# Mutating a nanobody against a DUF2141 protein

The surface this nanobody covered belonged to a DUF2141 domain-containing protein from Cytophagales. Its strands displayed a patch rich in aromatic side chains, while its loops mixed leucines with charged residues. All structures and binding outcomes here were computed, not measured.

Target sequence: MSFSNIVILAQTENLSIEIKEINSTSGKIHISIYSLQNKFLSLTDTFRFKAFNPSNSLERISFSVPPGKYAVATYHDLDDDGKMDKNLLGIPKEPYGFSNNFKLKLSAPKFEDCQIEVKENQTHRIEIFLQNY

Starting nanobody: QVQLQESGGGLVQAGGSLRLSCAASGSTFSINRMGWYRQAPGKEREFVAAISISLSTKYADSVKGRFTISRDNAKNTVYLQMNSLKPEDTAVYYCAVKDVYFLGKDYWGQGTQVTVSS

Predicted structure:
């Protein structure tokens, strides 16, 4: 007796993002992927988004995206429940990272500063090191 | 830069209600946290309420059950509905926001006076 094997193929995740230098396991790491159609750096207008609680100083997160141009921004929301320090002047600034490891200076990056290209039939891996202000 | 404009303060009798608004303008699209602080005469500024971009909320114990914070993410506007007001709620109320990607700066409004008469 032989029944056909039914193989359910999950959509392949083709973009792997490695977040490094995570210095606290509190809160959540937010990862946003932007296309040219999205408002870059918007916390609400993203092509893809994931948030997770870190367990290690290095985490790998994967996405499935069509071929195209993208930019990645990430930050560590150390206080993800909306709490503010009772003394707001001491509220810590959140560690951040961008694709191409763009380092903030006097202005926010442009999409082109953080641009990556995802090609058809390839797996893509990028590293982002969290930075402090 | 981010500019904050508070409104909705005023004089109200004890037991009454007020609704404060704070509109953020400028480069506002990466604001994560918005919140309210208050300062009564001769006292230190104190936390009242905060709300994150994901709509998680926190309240000072003294206002829980009477105050409700909310936000409109599309407009970067935060609201504070204050019910069952007491004379001890009298203070200048300040809006504060936290930007994630623009140097991680915190921004403060100029404040709006709330006065609760007995």
């Amino acid at each position: 007796m032989s029944f056909s094997n039914i193989v359910i193929l999950a959509q392949t995740e083709n973009l792997s993002i490695e977040i490094k230098e995570i210095n606290s396991t509190s809160g959540k790491i937010h990862i946003s992927i932007y296309s040219l159609q999205n408002k870059f750096l918007s916390l609400t207008d993203t092509f893809r988004f994931k948030a997770f609680n870190p367990s290690n100083s290095l985490e790998r997160i994967s996405f499935s995206v069509p071929p195209g141009k993208y930019a990645v921004a990430t930050y560590h929301d150390l206080d993800d429940d909306g709490k503010m320090d009772k003394n707001l002047l001491g509220i810590p600034k959140e560690p951040y990272g961008f694709s191409n490891n763009f380092k903030l200076k006097l202005s926010a990056p442009k999409f082109e500063d953080c641009q990556i290209e995802v090609k058809e039939n390839q797996t893509h891996r990028i590293e982002i090191f969290l930075q402090n202000y | 830069q981010v500019q904050l404009q508070e409104s909705g303060g005023g004089l109200v009798q004890a037991g009454g209600s007020l609704r404060l608004s704070c509109a953020a303008s400028g480069s506002t699209f990466s604001i994560n946290r918005m919140g309210w602080y208050r300062q009564a005469p001769g006292k230190e500024r104190e936390f009242v309420a905060a709300i994150s971009i994901s709509l998680s909320t926190k309240y000072a114990d003294s206002v829980k059950g009477r105050f409700t914070i909310s936000r409109d993410n599309a407009k970067n506007t935060v609201y504070l509905q204050m019910n069952s007001l007491k004379p001890e709620d009298t203070a200048v109320y300040y809006c504060a926001v936290k930007d994630v990607y623009f140097l991680g700066k915190d921004y403060w409004g100029q404040g709006t006076q709330v006065t609760v008469s007995s």

The nanobody initially met the target with its three binding loops, CDR1 to CDR3, and its framework residues Tyr37, Phe47 and Trp108. A script chose the mutations, all in the binder, and applied each set to the best design so far.

## Phenylalanine 29 to tyrosine, leucine 103 to glycine

Phe29 in CDR1 lay against target Lys39, Leu41 and Ser42, with a backbone hydrogen bond to Leu43. Leu103 in CDR3 only grazed the target.

The pair likely disfavored complex formation strongly and was dropped. No reliable binding pose emerged to explain why.

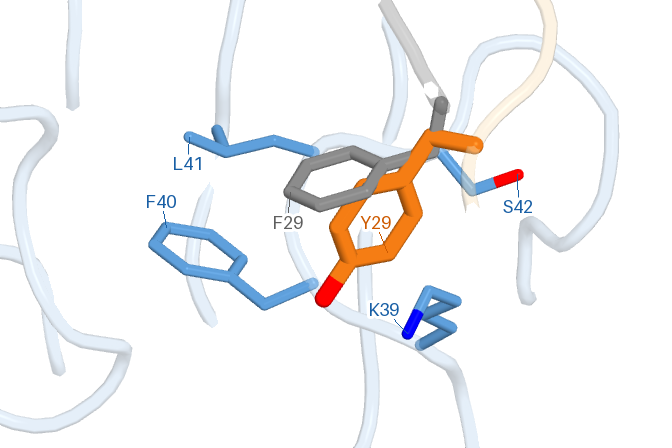
Phenylalanine 29 to tyrosine, overlaid on the earlier pose near target Lys39 and Leu41, with the old side chain gray, the new orange and target residues blue. The close-ups each come from a single predicted structure, whose polar contacts are dashed; a bond that most other predictions lack is treated as absent in the text.

## Phenylalanine 29 to aspartate, valine 100 to glycine, tyrosine 101 to phenylalanine

While Phe29 met the target's Lys39 loop, CDR3's Val100 touched target Tyr75, and Tyr101 nestled among target Leu41, Ala73, Thr74, Tyr75 and Phe98.

Against the starting design, these mutations sharply lowered predicted affinity. The binder could not be placed confidently, leaving the cause open.

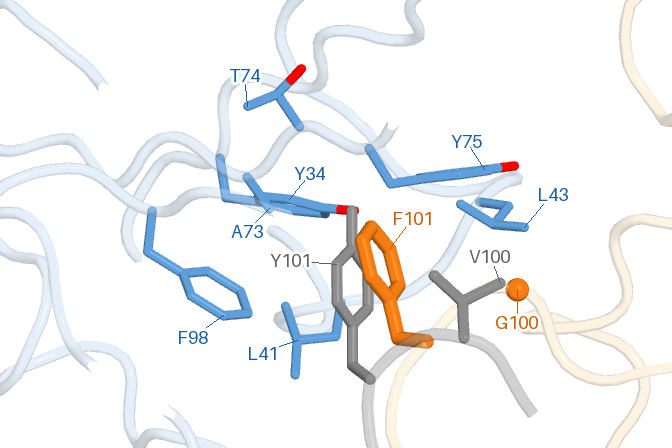
Tyrosine 101 to phenylalanine and valine 100 to glycine, near target Tyr75 and Phe98.

## Phenylalanine 29 to aspartate, tyrosine 101 to phenylalanine

This mutant replaced the same two aromatic residues but left Val100 against target Tyr75.

The pair was roughly neutral for predicted binding and was not kept. Asp29 formed a salt bridge with target Lys39, and Phe101 occupied the aromatic patch. The previous mutant differed only by Gly100, implicating that glycine, perhaps through lost packing or a floppier loop.

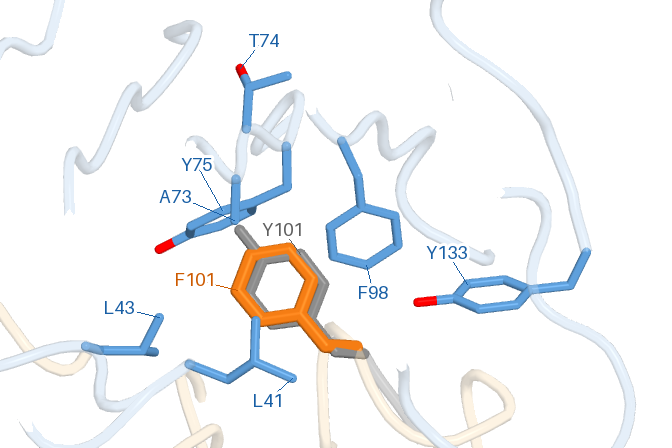
Tyrosine 101 to phenylalanine, near target Leu41, Tyr75 and Phe98.

## Serine 52 to asparagine, isoleucine 53 to threonine

In CDR2, Ser52 had no lasting target contact, while Ile53 rested on target Leu43 and Thr44.

These mutations likely made complex formation much less favorable, and no dependable pose remained. Threonine may have offered too little nonpolar surface, though it was never tested alone.

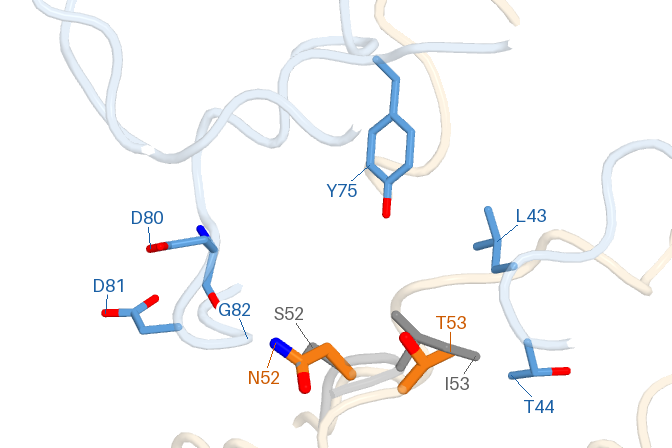
Isoleucine 53 to threonine and serine 52 to asparagine, overlaid on the earlier pose near target Leu43 and Thr44.

## Threonine 57 to leucine, tyrosine 101 to histidine, leucine 103 to phenylalanine

Thr57 in CDR2 lacked a steady partner, Tyr101 sat in the aromatic patch, and Leu103 brushed target Lys93, Lys105 and Tyr133.

Relative to the start, predicted affinity fell steeply, and the pose was uncertain. A smaller, more polar histidine may have suited the patch poorly.

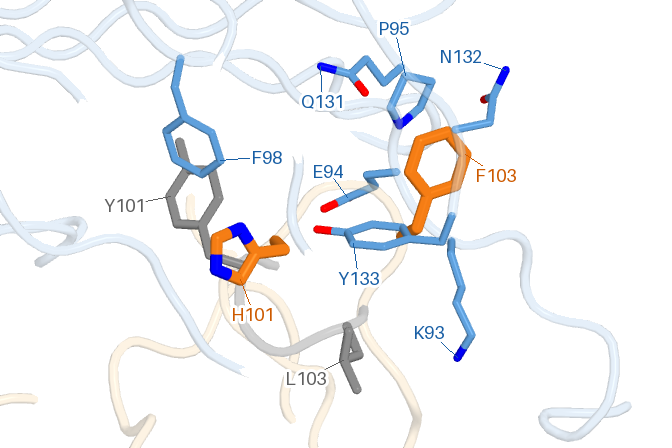
Tyrosine 101 to histidine and leucine 103 to phenylalanine, overlaid on the earlier pose near target Phe98 and Tyr133.

## Phenylalanine 29 to tryptophan, valine 100 to asparagine

Phe29 touched target Lys39, Leu41 and Ser42, and Val100 leaned on target Tyr75.

In this binder, the pair was a major setback for modelled binding. Trp29 lost target Leu41. Asn100 still reached target Tyr75, but binder Tyr101 no longer did, and binder Asn32 lost its hydrogen bond to target Asp77. A polar residue at 100 may have unsettled its neighbors.

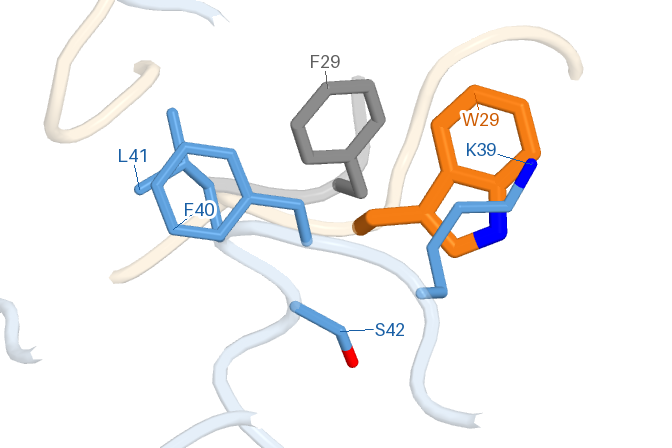
Phenylalanine 29 to tryptophan, near target Lys39 and Ser42.

## Phenylalanine 29 to tryptophan, aspartate 106 to glutamate

Phe29 lay along the target's Lys39 loop, while Asp106 in CDR3 scarcely reached target Leu88 and Ile91.

Together, the mutations likely favored complex formation, and this became the best design so far. Glu106 met target Leu89, perhaps through its extra length, and binder Leu103 settled against target Leu104 and Lys105. Trp29 made the same contacts as in the previous mutant, suggesting that Asn100 had been the trouble there.

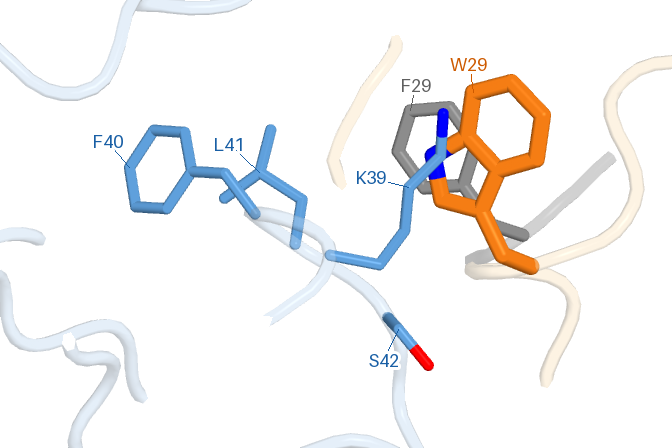
Phenylalanine 29 to tryptophan, beside target Lys39, Leu41 and Ser42.

## Isoleucine 31 to asparagine, tyrosine 101 to leucine

Ile31 in CDR1 skimmed target Leu43. Tyr101 filled the aromatic patch and now hydrogen-bonded to the backbone of target Thr74.

From the new baseline, the pair greatly lowered predicted affinity, with no trustworthy pose. Leucine may have been unable to replace a broad, flat ring.

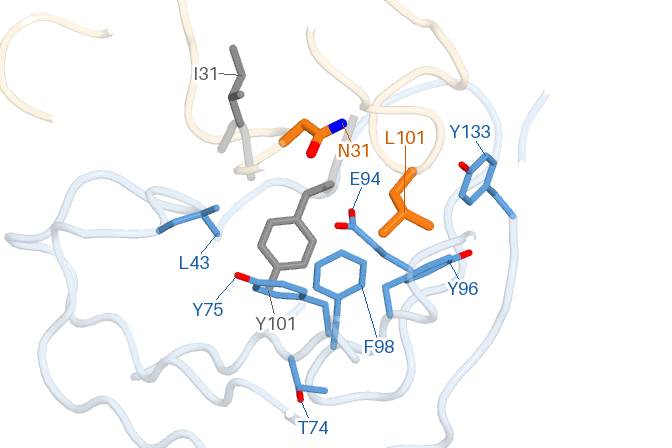
Tyrosine 101 to leucine and isoleucine 31 to asparagine, overlaid on the earlier pose near target Leu43 and Tyr75.

## Serine 30 to asparagine, tyrosine 101 to serine, glutamate 106 to glutamine

Ser30 in CDR1 grazed target Leu41 and Leu43, Tyr101 covered the patch, and Glu106 touched target Leu89.

This set was a large setback for predicted binding and left the pose unresolved. Losing the ring at 101 was a plausible cause.

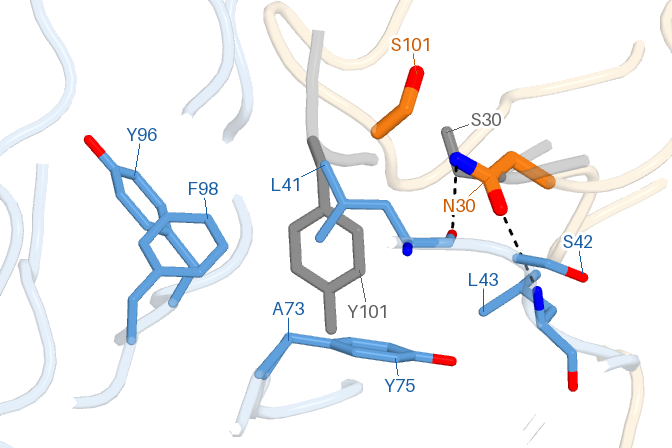
Tyrosine 101 to serine and serine 30 to asparagine, near target Leu41 and Tyr75.

## Tryptophan 29, serine 30 and leucine 103 to isoleucine

Trp29 rested on target Lys39 and Ser42, Ser30 made only glancing contact, and Leu103 lay along target Leu104 to Leu106.

The three isoleucines likely weighed heavily against complex formation. No convincing pose appeared; their branching close to the backbone may have strained the loops.

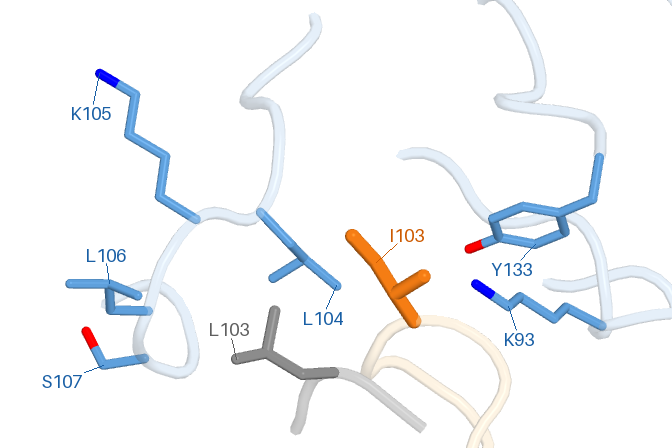
Leucine 103 to isoleucine, near target Leu104, Lys105 and Leu106.

## Isoleucine 31 to valine, asparagine 32 to glutamine, tyrosine 101 to methionine

Ile31 brushed target Leu43, and Tyr101 occupied the patch. Asn32 touched target Tyr75 and hydrogen-bonded to target Asp77 and Glu94.

Compared with the best design so far, computed affinity dropped sharply, without a reliable pose. Glutamine may have overreached those hydrogen bonds, or methionine packed less well than a ring.

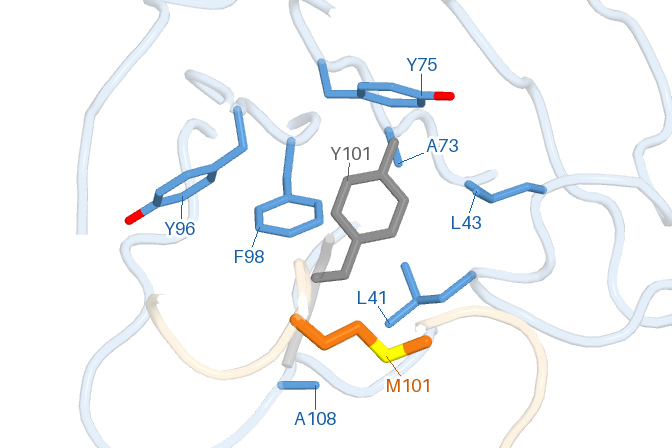
Tyrosine 101 to methionine, overlaid on the earlier pose near target Tyr75 and Phe98.

## Serine 30 to arginine, glutamate 106 to alanine

Ser30 sat lightly by target Leu41 and Leu43, and Glu106 rested on target Leu89.

The pair was a severe setback for predicted binding, and the binder's placement became uncertain. Arginine may have crowded the leucines, while alanine offered less reach.

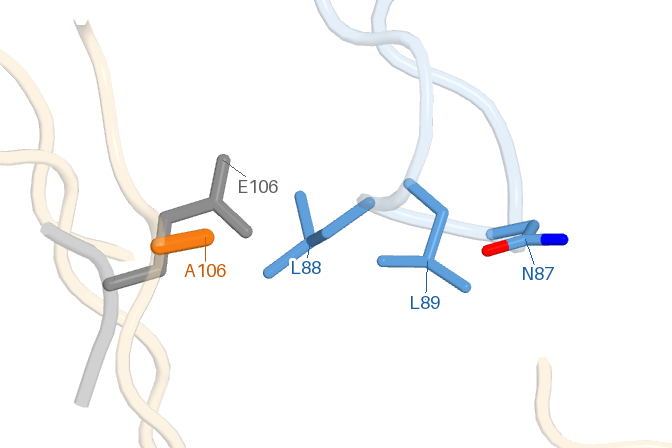
Glutamate 106 to alanine, near target Asn87, Leu88 and Leu89.

## Asparagine 32 to isoleucine, lysine 98 to histidine, leucine 103 to isoleucine

Asn32 hydrogen-bonded to target Asp77 and Glu94, and CDR3's Lys98 formed a salt bridge with that same glutamate. Leu103 lined the target's Leu104 loop.

These mutations likely disfavored complex formation by a wide margin. Ile32 touched both acids without hydrogen bonds, His98 replaced the salt bridge with a hydrogen bond, and Ile103 kept only target Lys105. Covering acids while weakening their polar partners was probably costly.

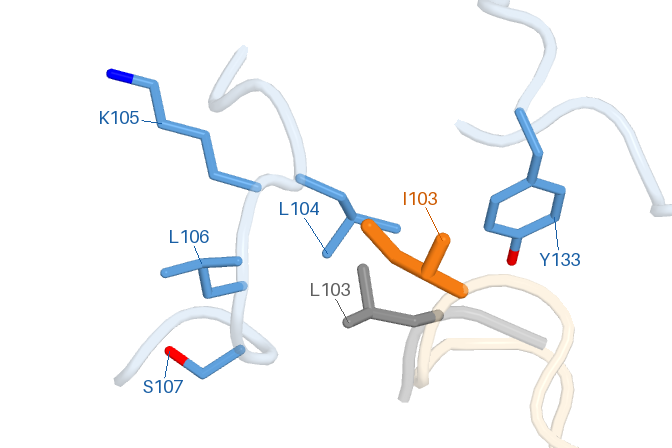
Leucine 103 to isoleucine, beside target Leu104, Lys105 and Tyr133.

## Lysine 98 to arginine, aspartate 99 to asparagine

Lys98 paired with target Glu94, while Asp99 had no steady target contact.

The pair raised predicted affinity over the best design so far and was carried forward. Arg98 kept the salt bridge, touched target Leu89 and Lys93, and hydrogen-bonded to the backbones of target Ile91 and Pro92, although binder Arg33 lost its bridge to target Glu94. Arginine's multiple hydrogen-bond donors probably suited this loop. Asn99 found no partner, but removing a negative charge may also have helped.

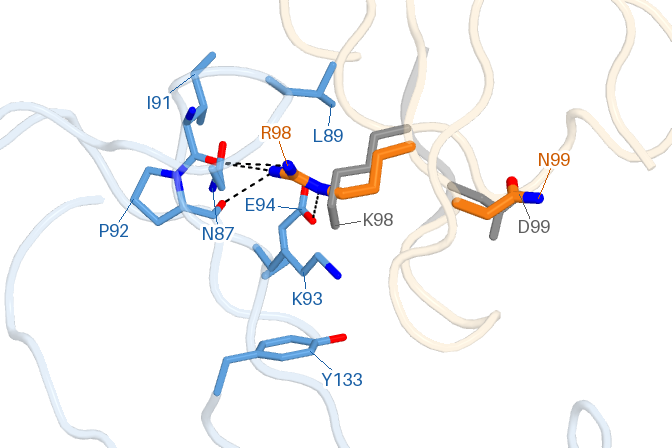
Lysine 98 to arginine and aspartate 99 to asparagine, near target Ile91, Pro92 and Glu94.

## Tyrosine 101 to phenylalanine, phenylalanine 102 to serine, leucine 103 to glycine

Tyr101 sat in the patch, hydrogen-bonded to target Thr74. Phe102 touched target Ala108, and Leu103 touched target Leu104.

This set was an improvement for modelled binding and became the best design so far. Phe101 retained the packing without the hydrogen bond, Ser102 only grazed target Leu104, and Gly103 gained a backbone hydrogen bond to target Tyr133. Shedding bulk may have let the backbone approach more closely.

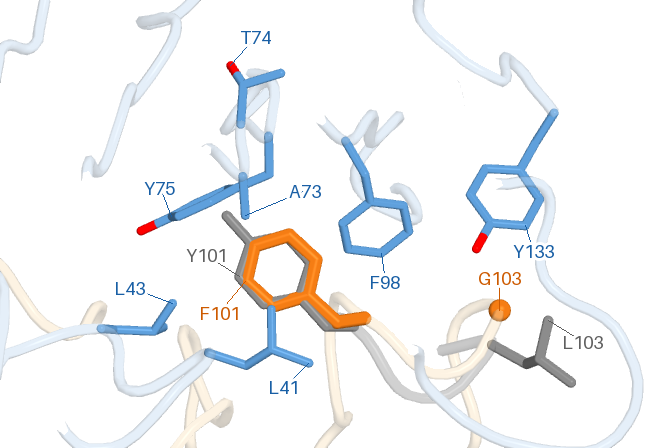
Tyrosine 101 to phenylalanine and leucine 103 to glycine, near target Tyr75, Phe98 and Tyr133.

## Phenylalanine 101 to leucine, glycine 103 to phenylalanine

Phe101 filled the patch, and Gly103's backbone bonded to target Tyr133.

The pair likely hindered complex formation greatly, leaving no credible pose. Losing the ring at 101, crowding at 103, or both could have been responsible.

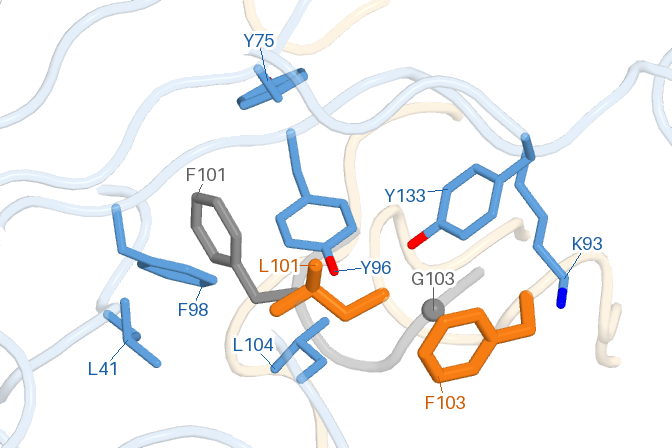
Phenylalanine 101 to leucine and glycine 103 to phenylalanine, near target Tyr75 and Tyr133.

## Asparagine 32 to tryptophan, serine 102 to isoleucine

Asn32 linked target Asp77 and Glu94, while Ser102 hardly touched target Leu104.

Against the best design so far, predicted affinity was far lower and the pose unsettled. Tryptophan was probably too bulky for asparagine's polar niche.

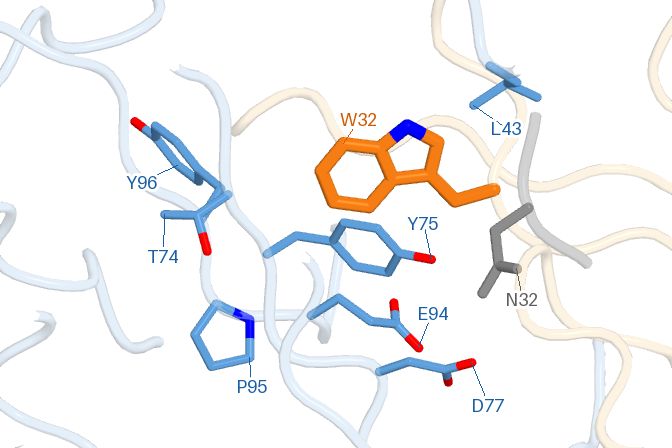
Asparagine 32 to tryptophan, near target Tyr75, Asp77 and Glu94.

## Serine 30 to proline, valine 97 to leucine, valine 100 to phenylalanine

Ser30 now hydrogen-bonded to the backbone of target Leu41. In CDR3, Val97 had no lasting target contact, and Val100 rested on target Tyr75 and Glu94.

The combination was a heavy setback for predicted binding, with no dependable pose. Proline may have removed the hydrogen bond, and phenylalanine may have overfilled valine's space.

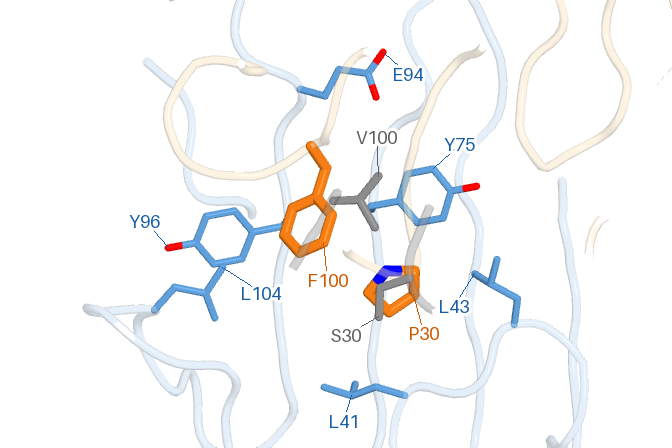
Valine 100 to phenylalanine and serine 30 to proline, near target Leu41, Tyr75 and Glu94.

## The final design and what the target wants

The best design overall carried Trp29, Arg98, Asn99, Phe101, Ser102, Gly103 and Glu106. Its predicted binding was far better than the start's, and its interface was modelled confidently.

Final nanobody: QVQLQESGGGLVQAGGSLRLSCAASGSTWSINRMGWYRQAPGKEREFVAAISISLSTKYADSVKGRFTISRDNAKNTVYLQMNSLKPEDTAVYYCAVRNVFSGGKEYWGQGTQVTVSS

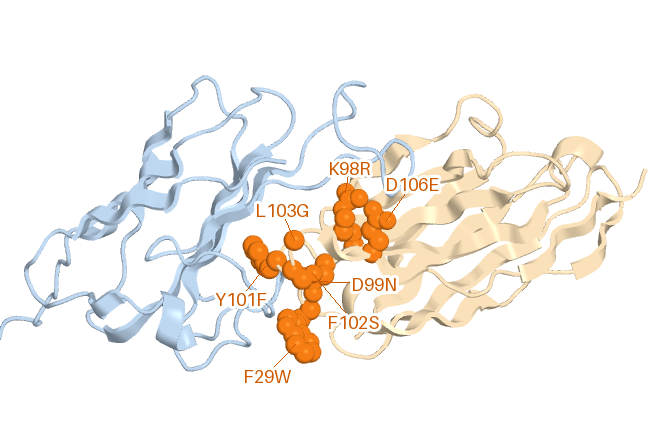
The final complex, with the target pale blue, the binder pale orange and side chains that differ from the start as orange spheres.

The predictions favored phenylalanine or tyrosine at binder position 101, against target Leu41, Leu43, Tyr75, Tyr96 and Phe98, with a compact, nonpolar valine at 100. For target Asp77 and Glu94, they favored hydrogen-bond donors and positive charges: binder Asn32, Arg33 and Arg98.

Around this core, the favored binder had a small polar residue at 30, isoleucine at 53, glutamate at 106, and small residues at 102 and 103, with the backbone reaching target Tyr133. Position 29 accommodated phenylalanine, tryptophan or aspartate in some combinations, each keeping the backbone hydrogen bond to target Leu43.

Because mutations came in groups, most individual preferences remained inferences. Within that limit, the predictions argued against giving up the six-membered ring at 101, putting glycine, polarity or bulk at 100, enlarging 30 or 32, and depriving the target's acids of polar partners.